The target is a DUF3304 domain-containing protein from Pseudomonadota.

Target sequence: MHTTITGLVLGISVAACAQAAPDNPSVSVSAKAAAPAKATANLSAYNHTPDYIHEYWVNGQFGANAFAYGGGGSFVCCIVYPRQWTPGLTAVVRWRTSNSDPKGPLNEAWHEKTVPIDRYDRTGSTMNVHFLPGNEVRLVISNSDAYVPDYPGPRGPRKPAGFKF

Starting minibinder sequence: IEELEKELKAIFDKIKDPAVKAAILADTAQNRARHAKSGAKPLSPDEKKIEGLQQVLNAIAKLGSDPEPAKKLLDKVQIQMMVVQNQ

Predicted starting complex, target first:
Amino acid sequence: MHTTITGLVLGISVAACAQAAPDNPSVSVSAKAAAPAKATANLSAYNHTPDYIHEYWVNGQFGANAFAYGGGGSFVCCIVYPRQWTPGLTAVVRWRTSNSDPKGPLNEAWHEKTVPIDRYDRTGSTMNVHFLPGNEVRLVISNSDAYVPDYPGPRGPRKPAGFKF
Amino acid sequence: IEELEKELKAIFDKIKDPAVKAAILADTAQNRARHAKSGAKPLSPDEKKIEGLQQVLNAIAKLGSDPEPAKKLLDKVQIQMMVVQNQ
């Protein structure tokens, strides 16, 4: 890093970081011993806000759009996540919003947040992305959708009375 | 809704690679099958049509080489969903 900038950035990938070494050669768990360390899920969004979400991304995976107070019906494959949940597990969520009222100001904005993934005790087929008021986001791994009683996260959104957009 | 369907067809017909077209249709069909089994919220017939347009356009934006036309049409689909839901 320090002197690398100067000329040849080349050596670093080598040195630095990764291969040196010594360190664990990254021999992942071999096929003999265990199930894969990673699982896959579809992305599906629930938008608990009055804004339109033009697009969202989770760890660089495109997730699509979400209508104000909508969601749960559009699945996008795939996000990779660990089979085993650990404390501190997060993902980076990026999303772009605008005013749902087509006659109001556009108010287009990008948001980015490093979001903890809610604890899961088993893998699930869907990573549910809940967009909440105040630019808050929750990530819930599940096999059920947010409108059924057994869902482990926030209940799916309902359009408030009087909301017209 | 008919105009949105025509615009979507125009976008889809411009995709030249048959493997990409096949992948888009397969992704859409898988999504419809999952949605049908989920027990999700009841939708009116018009809402189902609009959600269908959304599913195809999302697949085009994900799998196509140029996602921008699909993303722009999704904004129109959003407006139409708001119209239908306020009836």

All structures and binding outcomes here are computed predictions, not measurements.

The first step swaps binder Asp75 to Leu and Gln78 to Thr, both in helix 4, and is disfavored by the calculation. In the parent sequence, Asp75 hydrogen-bonds to target His54, while Gln78 rests against target Tyr52 and Phe67. Leucine cannot make that bond, but the variant has no reliable placement and neither swap can be blamed alone. Both are dropped.

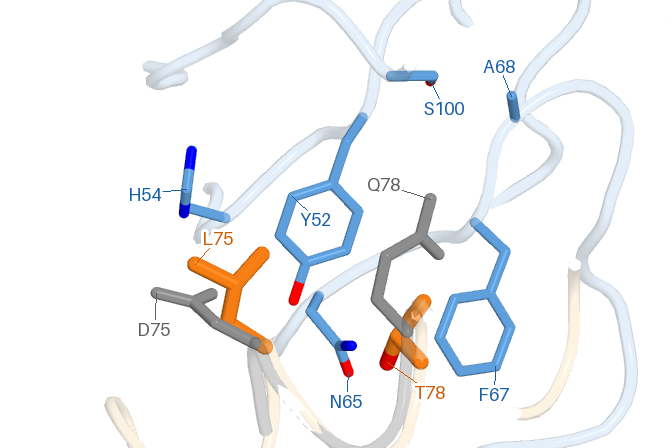
Asp75 to Leu and Gln78 to Thr, overlaid on the parent pose near target Tyr52, His54 and Phe67, with old side chains gray, new ones orange and target residues blue. In every panel, a dashed line is a polar contact in that particular model; the text goes by what most predictions agree on, which may be fewer bonds.

Swapping Asn31 to Ser in binder helix 2 gives a predicted loss. The asparagine lies against target Phe75 and hydrogen-bonds to its backbone. The shorter serine may hold that segment less well in this sequence, though the model is too uncertain to show it. Asn31 stays.

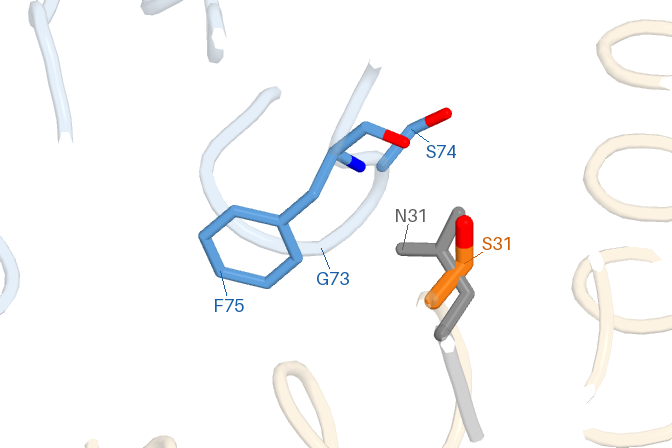
Asn31 to Ser, overlaid on the parent pose near target Ser74 and Phe75.

With binder Lys41 to Leu, Gln54 to Leu and Lys71 to Arg, the modelled interaction gets weaker. Lys41 has no steady partner, but Gln54, in helix 3, hydrogen-bonds to target Asn65 and touches Phe67, and Lys71, in helix 4, forms a salt bridge with target Glu55. Disturbing either polar link could explain the loss. The variant cannot be placed with confidence and is discarded.

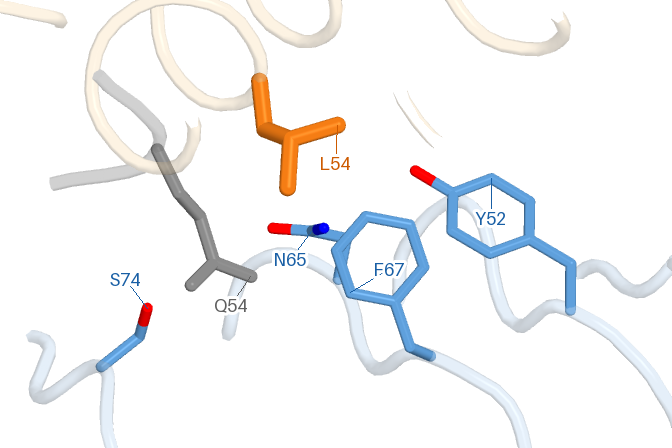
Gln54 to Leu beside target Asn65 and Phe67.

Binder Lys41 to Pro, in a loop, and Glu51 to Met, in helix 3, are together computed to be favorable. Pro41 now meets target Tyr147, and Met51 settles against target Gly73, which the glutamate only grazed. Binder Ser38 also gains contact with target Asp145. Added nonpolar packing plausibly helps, although the individual contributions are unknown. Both swaps enter the parent sequence.

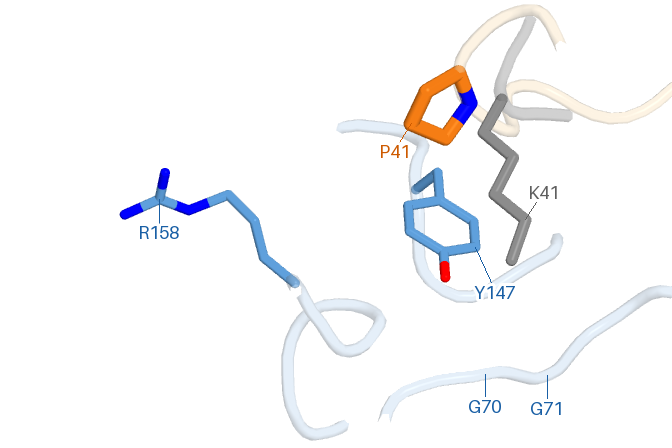
Lys41 to Pro near target Gly71 and Tyr147.

The next step combines binder Asn31 to Glu, Arg34 to Met and Leu74 to Tyr, for a large predicted loss. In the parent sequence, Asn31 and Arg34 both contact target Phe75, and Leu74 touches target Asn65. Glutamate lacks asparagine's hydrogen-bond donor and tyrosine may crowd its site, but without a dependable pose these remain guesses. None is kept.

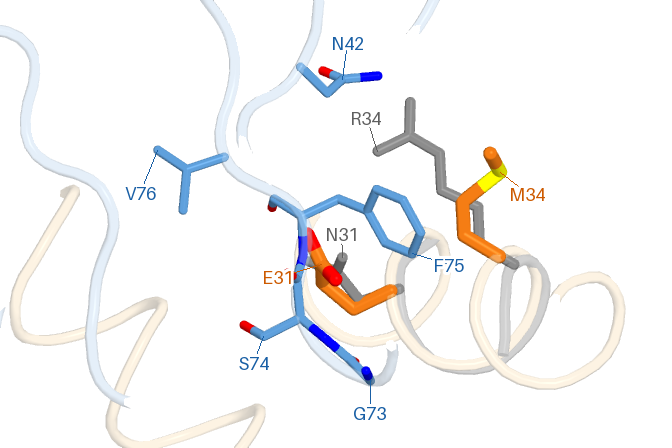
Asn31 to Glu and Arg34 to Met, overlaid on the parent pose near target Asn42 and Phe75.

Binder Lys71 to Asn, alone, is strongly disfavored by the calculation. A short, neutral amide cannot replace the salt bridge to target Glu55, and no convincing complex emerges. This suggests that the charge pair is an important anchor, and Lys71 remains.

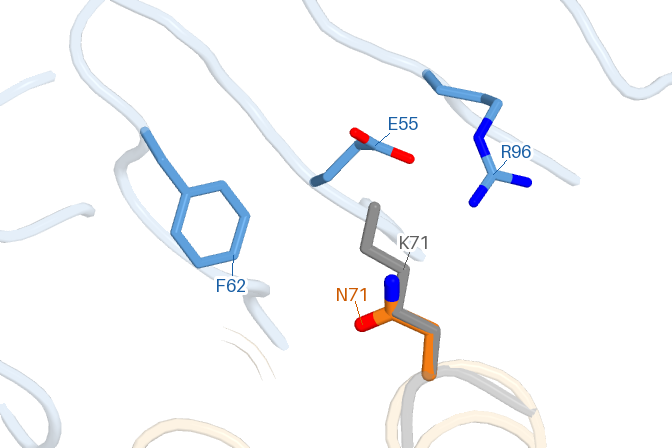
Lys71 to Asn, overlaid on the parent pose near target Glu55, Phe62 and Arg96.

Pairing binder Asn31 to Trp with Asn58 to Met is far inferior by the score. Asn31 bonds to the backbone of target Phe75, while Asn58, in helix 3, bonds to target Asn65 and touches Ala64. Larger, greasier side chains probably suit these polar sites poorly, though their placement is unresolved. The parent sequence stands.

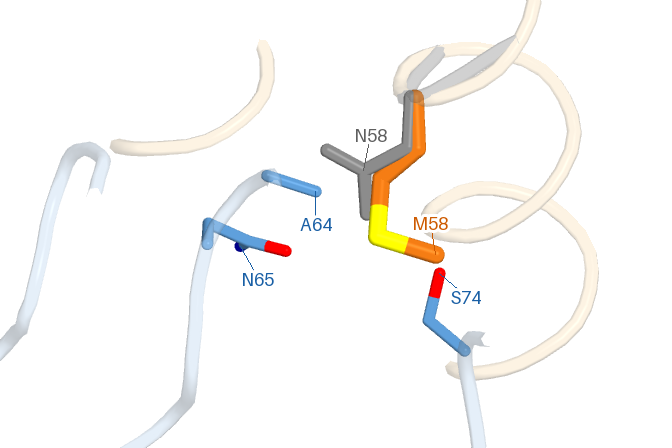
Asn58 to Met, overlaid on the parent pose near target Ala64, Asn65 and Ser74.

Gln78 to His and Asn86 to Ser, both in binder helix 4, are computed to be unfavorable. His78 still lies against target Tyr52 and Phe67. Ser86, however, gives up a hydrogen bond to target Lys159 and contact with Lys164, merely brushing Phe165. Binder Leu74 and Val77 lose packing while Met82 and Gln85 gain some, so the helix may sit differently. Neither swap is retained.

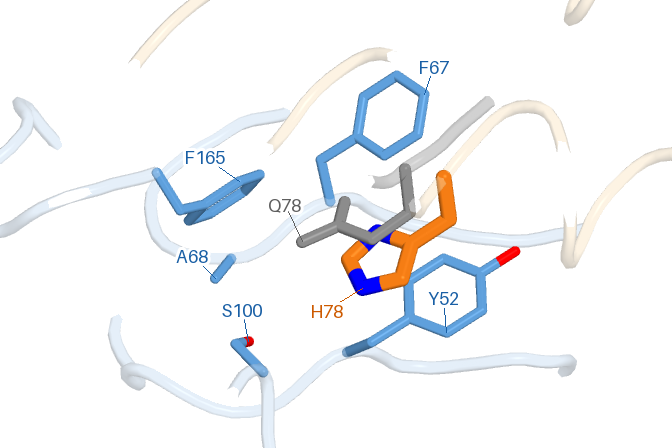
Gln78 to His beside target Tyr52 and Phe67.

Binder Asp75 to Glu leaves the modelled interaction essentially unchanged. The longer acid keeps the hydrogen bond to target His54 and adds packing there, while binder Asn31 and Asn58 lose some of theirs. Either carboxylate seems to serve, and the parent sequence keeps Asp75.

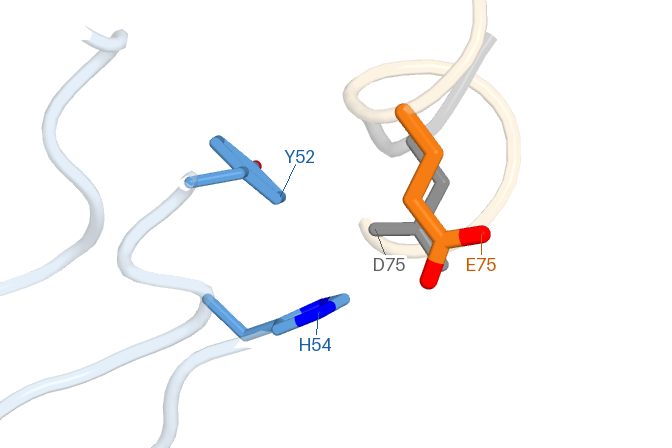
Asp75 to Glu beside target Tyr52 and His54.

Swapping Asp27 to Gln in binder helix 2 brings a large predicted gain. The aspartate has no consistent target contact, whereas glutamine reaches target Val76 and hydrogen-bonds to the backbone of Cys77. Binder Gln54 and Gln55 also come against target Ser74. The extra length and a hydrogen-bond donor likely let this position engage the target loop's exposed backbone. Gln27 is carried forward.

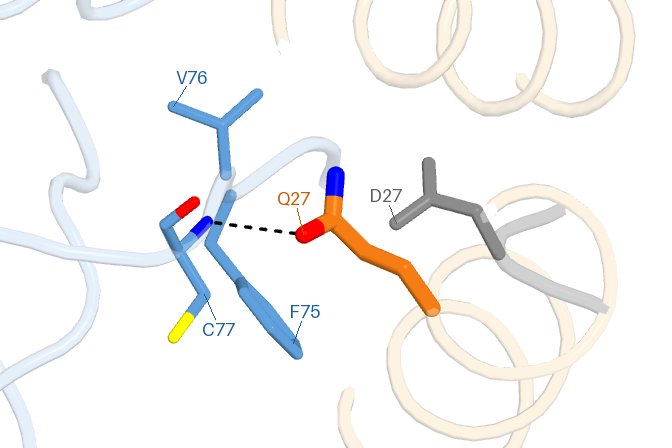
Asp27 to Gln beside target Phe75, Val76 and Cys77.

With binder Gln27 to Phe and Lys71 to Arg, the modelled interaction gets much weaker. Phenylalanine still touches target Val76 but cannot bond to the Cys77 backbone. Arginine keeps the positive charge yet only skims target Glu55, without the salt bridge. Either missing link could account for the drop, and both swaps are set aside.

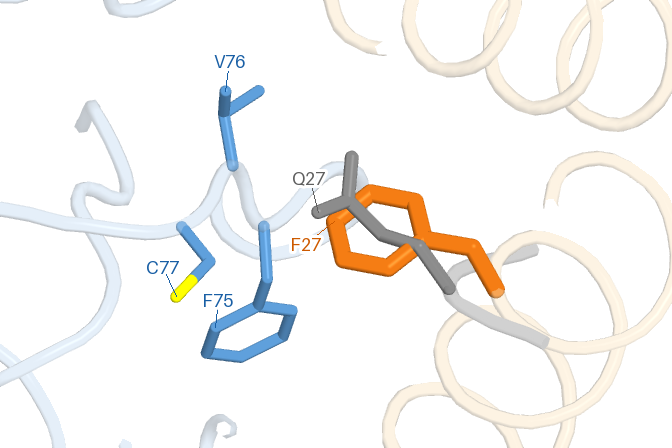
Gln27 to Phe beside target Phe75, Val76 and Cys77.

A step with binder Ala29 to His, Ser38 to Tyr and Val83 to Glu is inferior by the score. Positions 29 and 83 have no steady target contact before or after. In the loop, Tyr38 keeps the contact with target Asp145 and adds Tyr147. The contacts do not explain this result, and the parent sequence is unchanged.

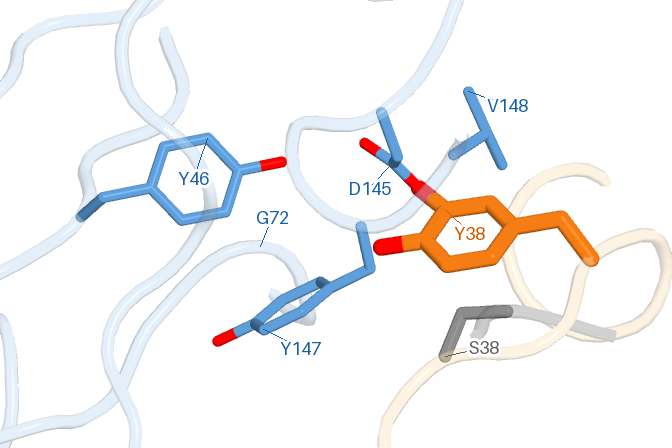
Ser38 to Tyr near target Asp145 and Tyr147.

Binder Gln78 to Ile gives a predicted loss. Isoleucine retains contact with target Tyr52 and Phe67 and adds His54 and Asn65, but elsewhere binder Gln27 loses its hold on target Val76 and Cys77. The branched side chain may shift the binder, buying local packing at the expense of a distant anchor. Gln78 stays.

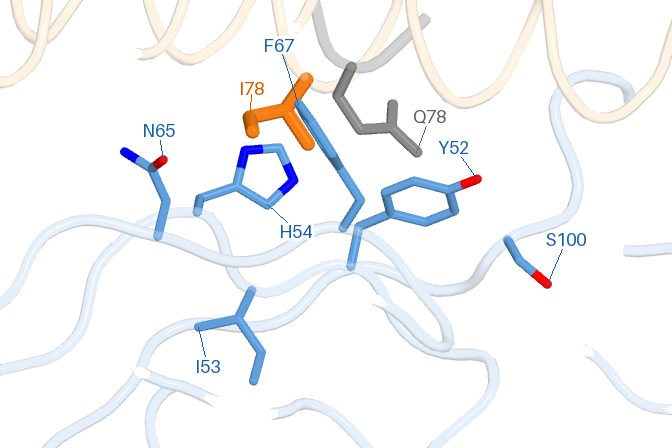
Gln78 to Ile among target Tyr52, His54, Asn65 and Phe67.

Binder Asn31 to Ser, Leu74 to Asn and Met81 to Arg are jointly favored by the calculation. Ser31 sheds packing but preserves the bond to the target Phe75 backbone, to which binder Gln27 now bonds too. Asn74 largely withdraws from target Tyr52 and Asn65. Arg81, in helix 4, lies against target Phe67 as methionine did and adds a hydrogen bond to the Ala68 backbone. Since Ser31 alone is unfavorable in the starting sequence, Gln27 or the accompanying swaps may compensate for it here. All three join the parent sequence.

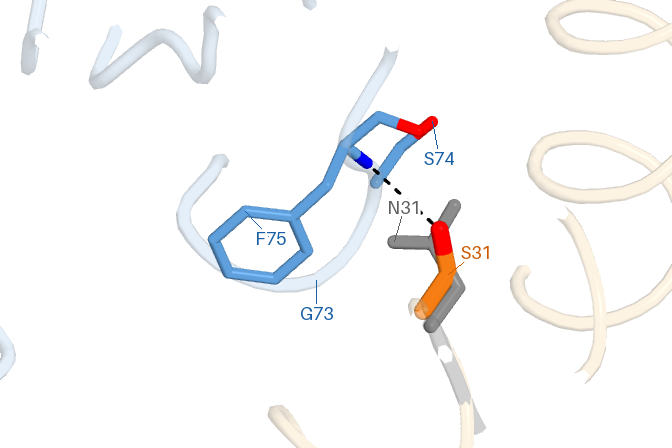
Asn31 to Ser beside target Gly73, Ser74 and Phe75.

Swapping binder Ala40 to Arg and Arg81 to Met is computed to be unfavorable. In the loop, Arg40 keeps contact with target Tyr147 and adds a bond to the Gly71 backbone, but nearby binder Ser38 loses target Asp145. Met81 still touches target Phe67 and forfeits the Ala68 bond. This fits a useful role for Arg81 without isolating it. Neither swap is adopted.

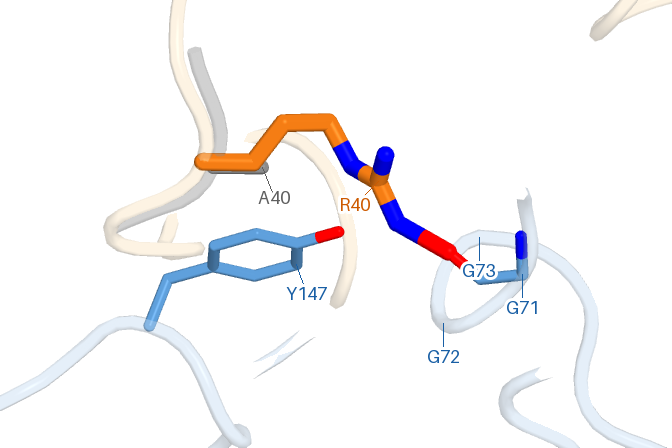
Ala40 to Arg near target Gly71 and Tyr147.

The best design overall carries Gln27, Ser31, Pro41, Met51, Asn74 and Arg81. It is far superior to the start by the score, and its interface is predicted with confidence.

Final sequence: IEELEKELKAIFDKIKDPAVKAAILAQTAQSRARHAKSGAPPLSPDEKKIMGLQQVLNAIAKLGSDPEPAKKLNDKVQIQRMVVQNQ

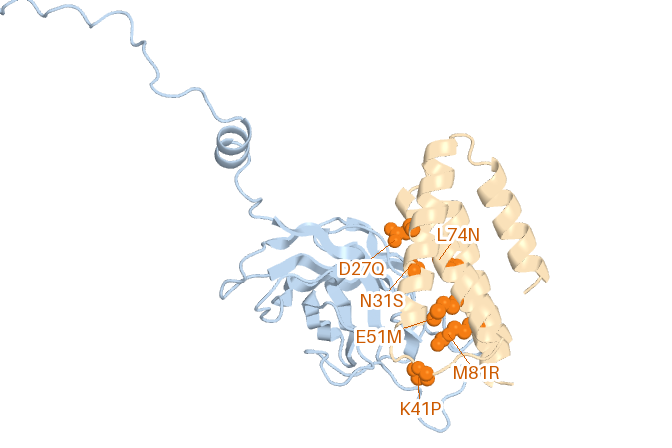
The final complex, with the target pale blue, the binder pale orange and side chains that differ from the start as orange spheres.

The predictions favor a binder that hydrogen-bonds to the backbone of this target's loops: glutamine at 27 for target Phe75 and Cys77, a small, neutral polar residue at 31 for Phe75, and probably arginine at 81 for Ala68. They also favor lysine at 71 opposite target Glu55, an acid at 75 opposite His54, and glutamine at 78 against Tyr52 and Phe67. Evidence from combined swaps supports amides at 54 and 58 for target Asn65, with nonpolar packing from binder Pro41 and Met51 against target Tyr147 and Gly73. The calculations argue against replacing Lys71, even with arginine, against trading hydrogen-bonding side chains for hydrophobic bulk, and against assuming that more local contact means stronger predicted binding.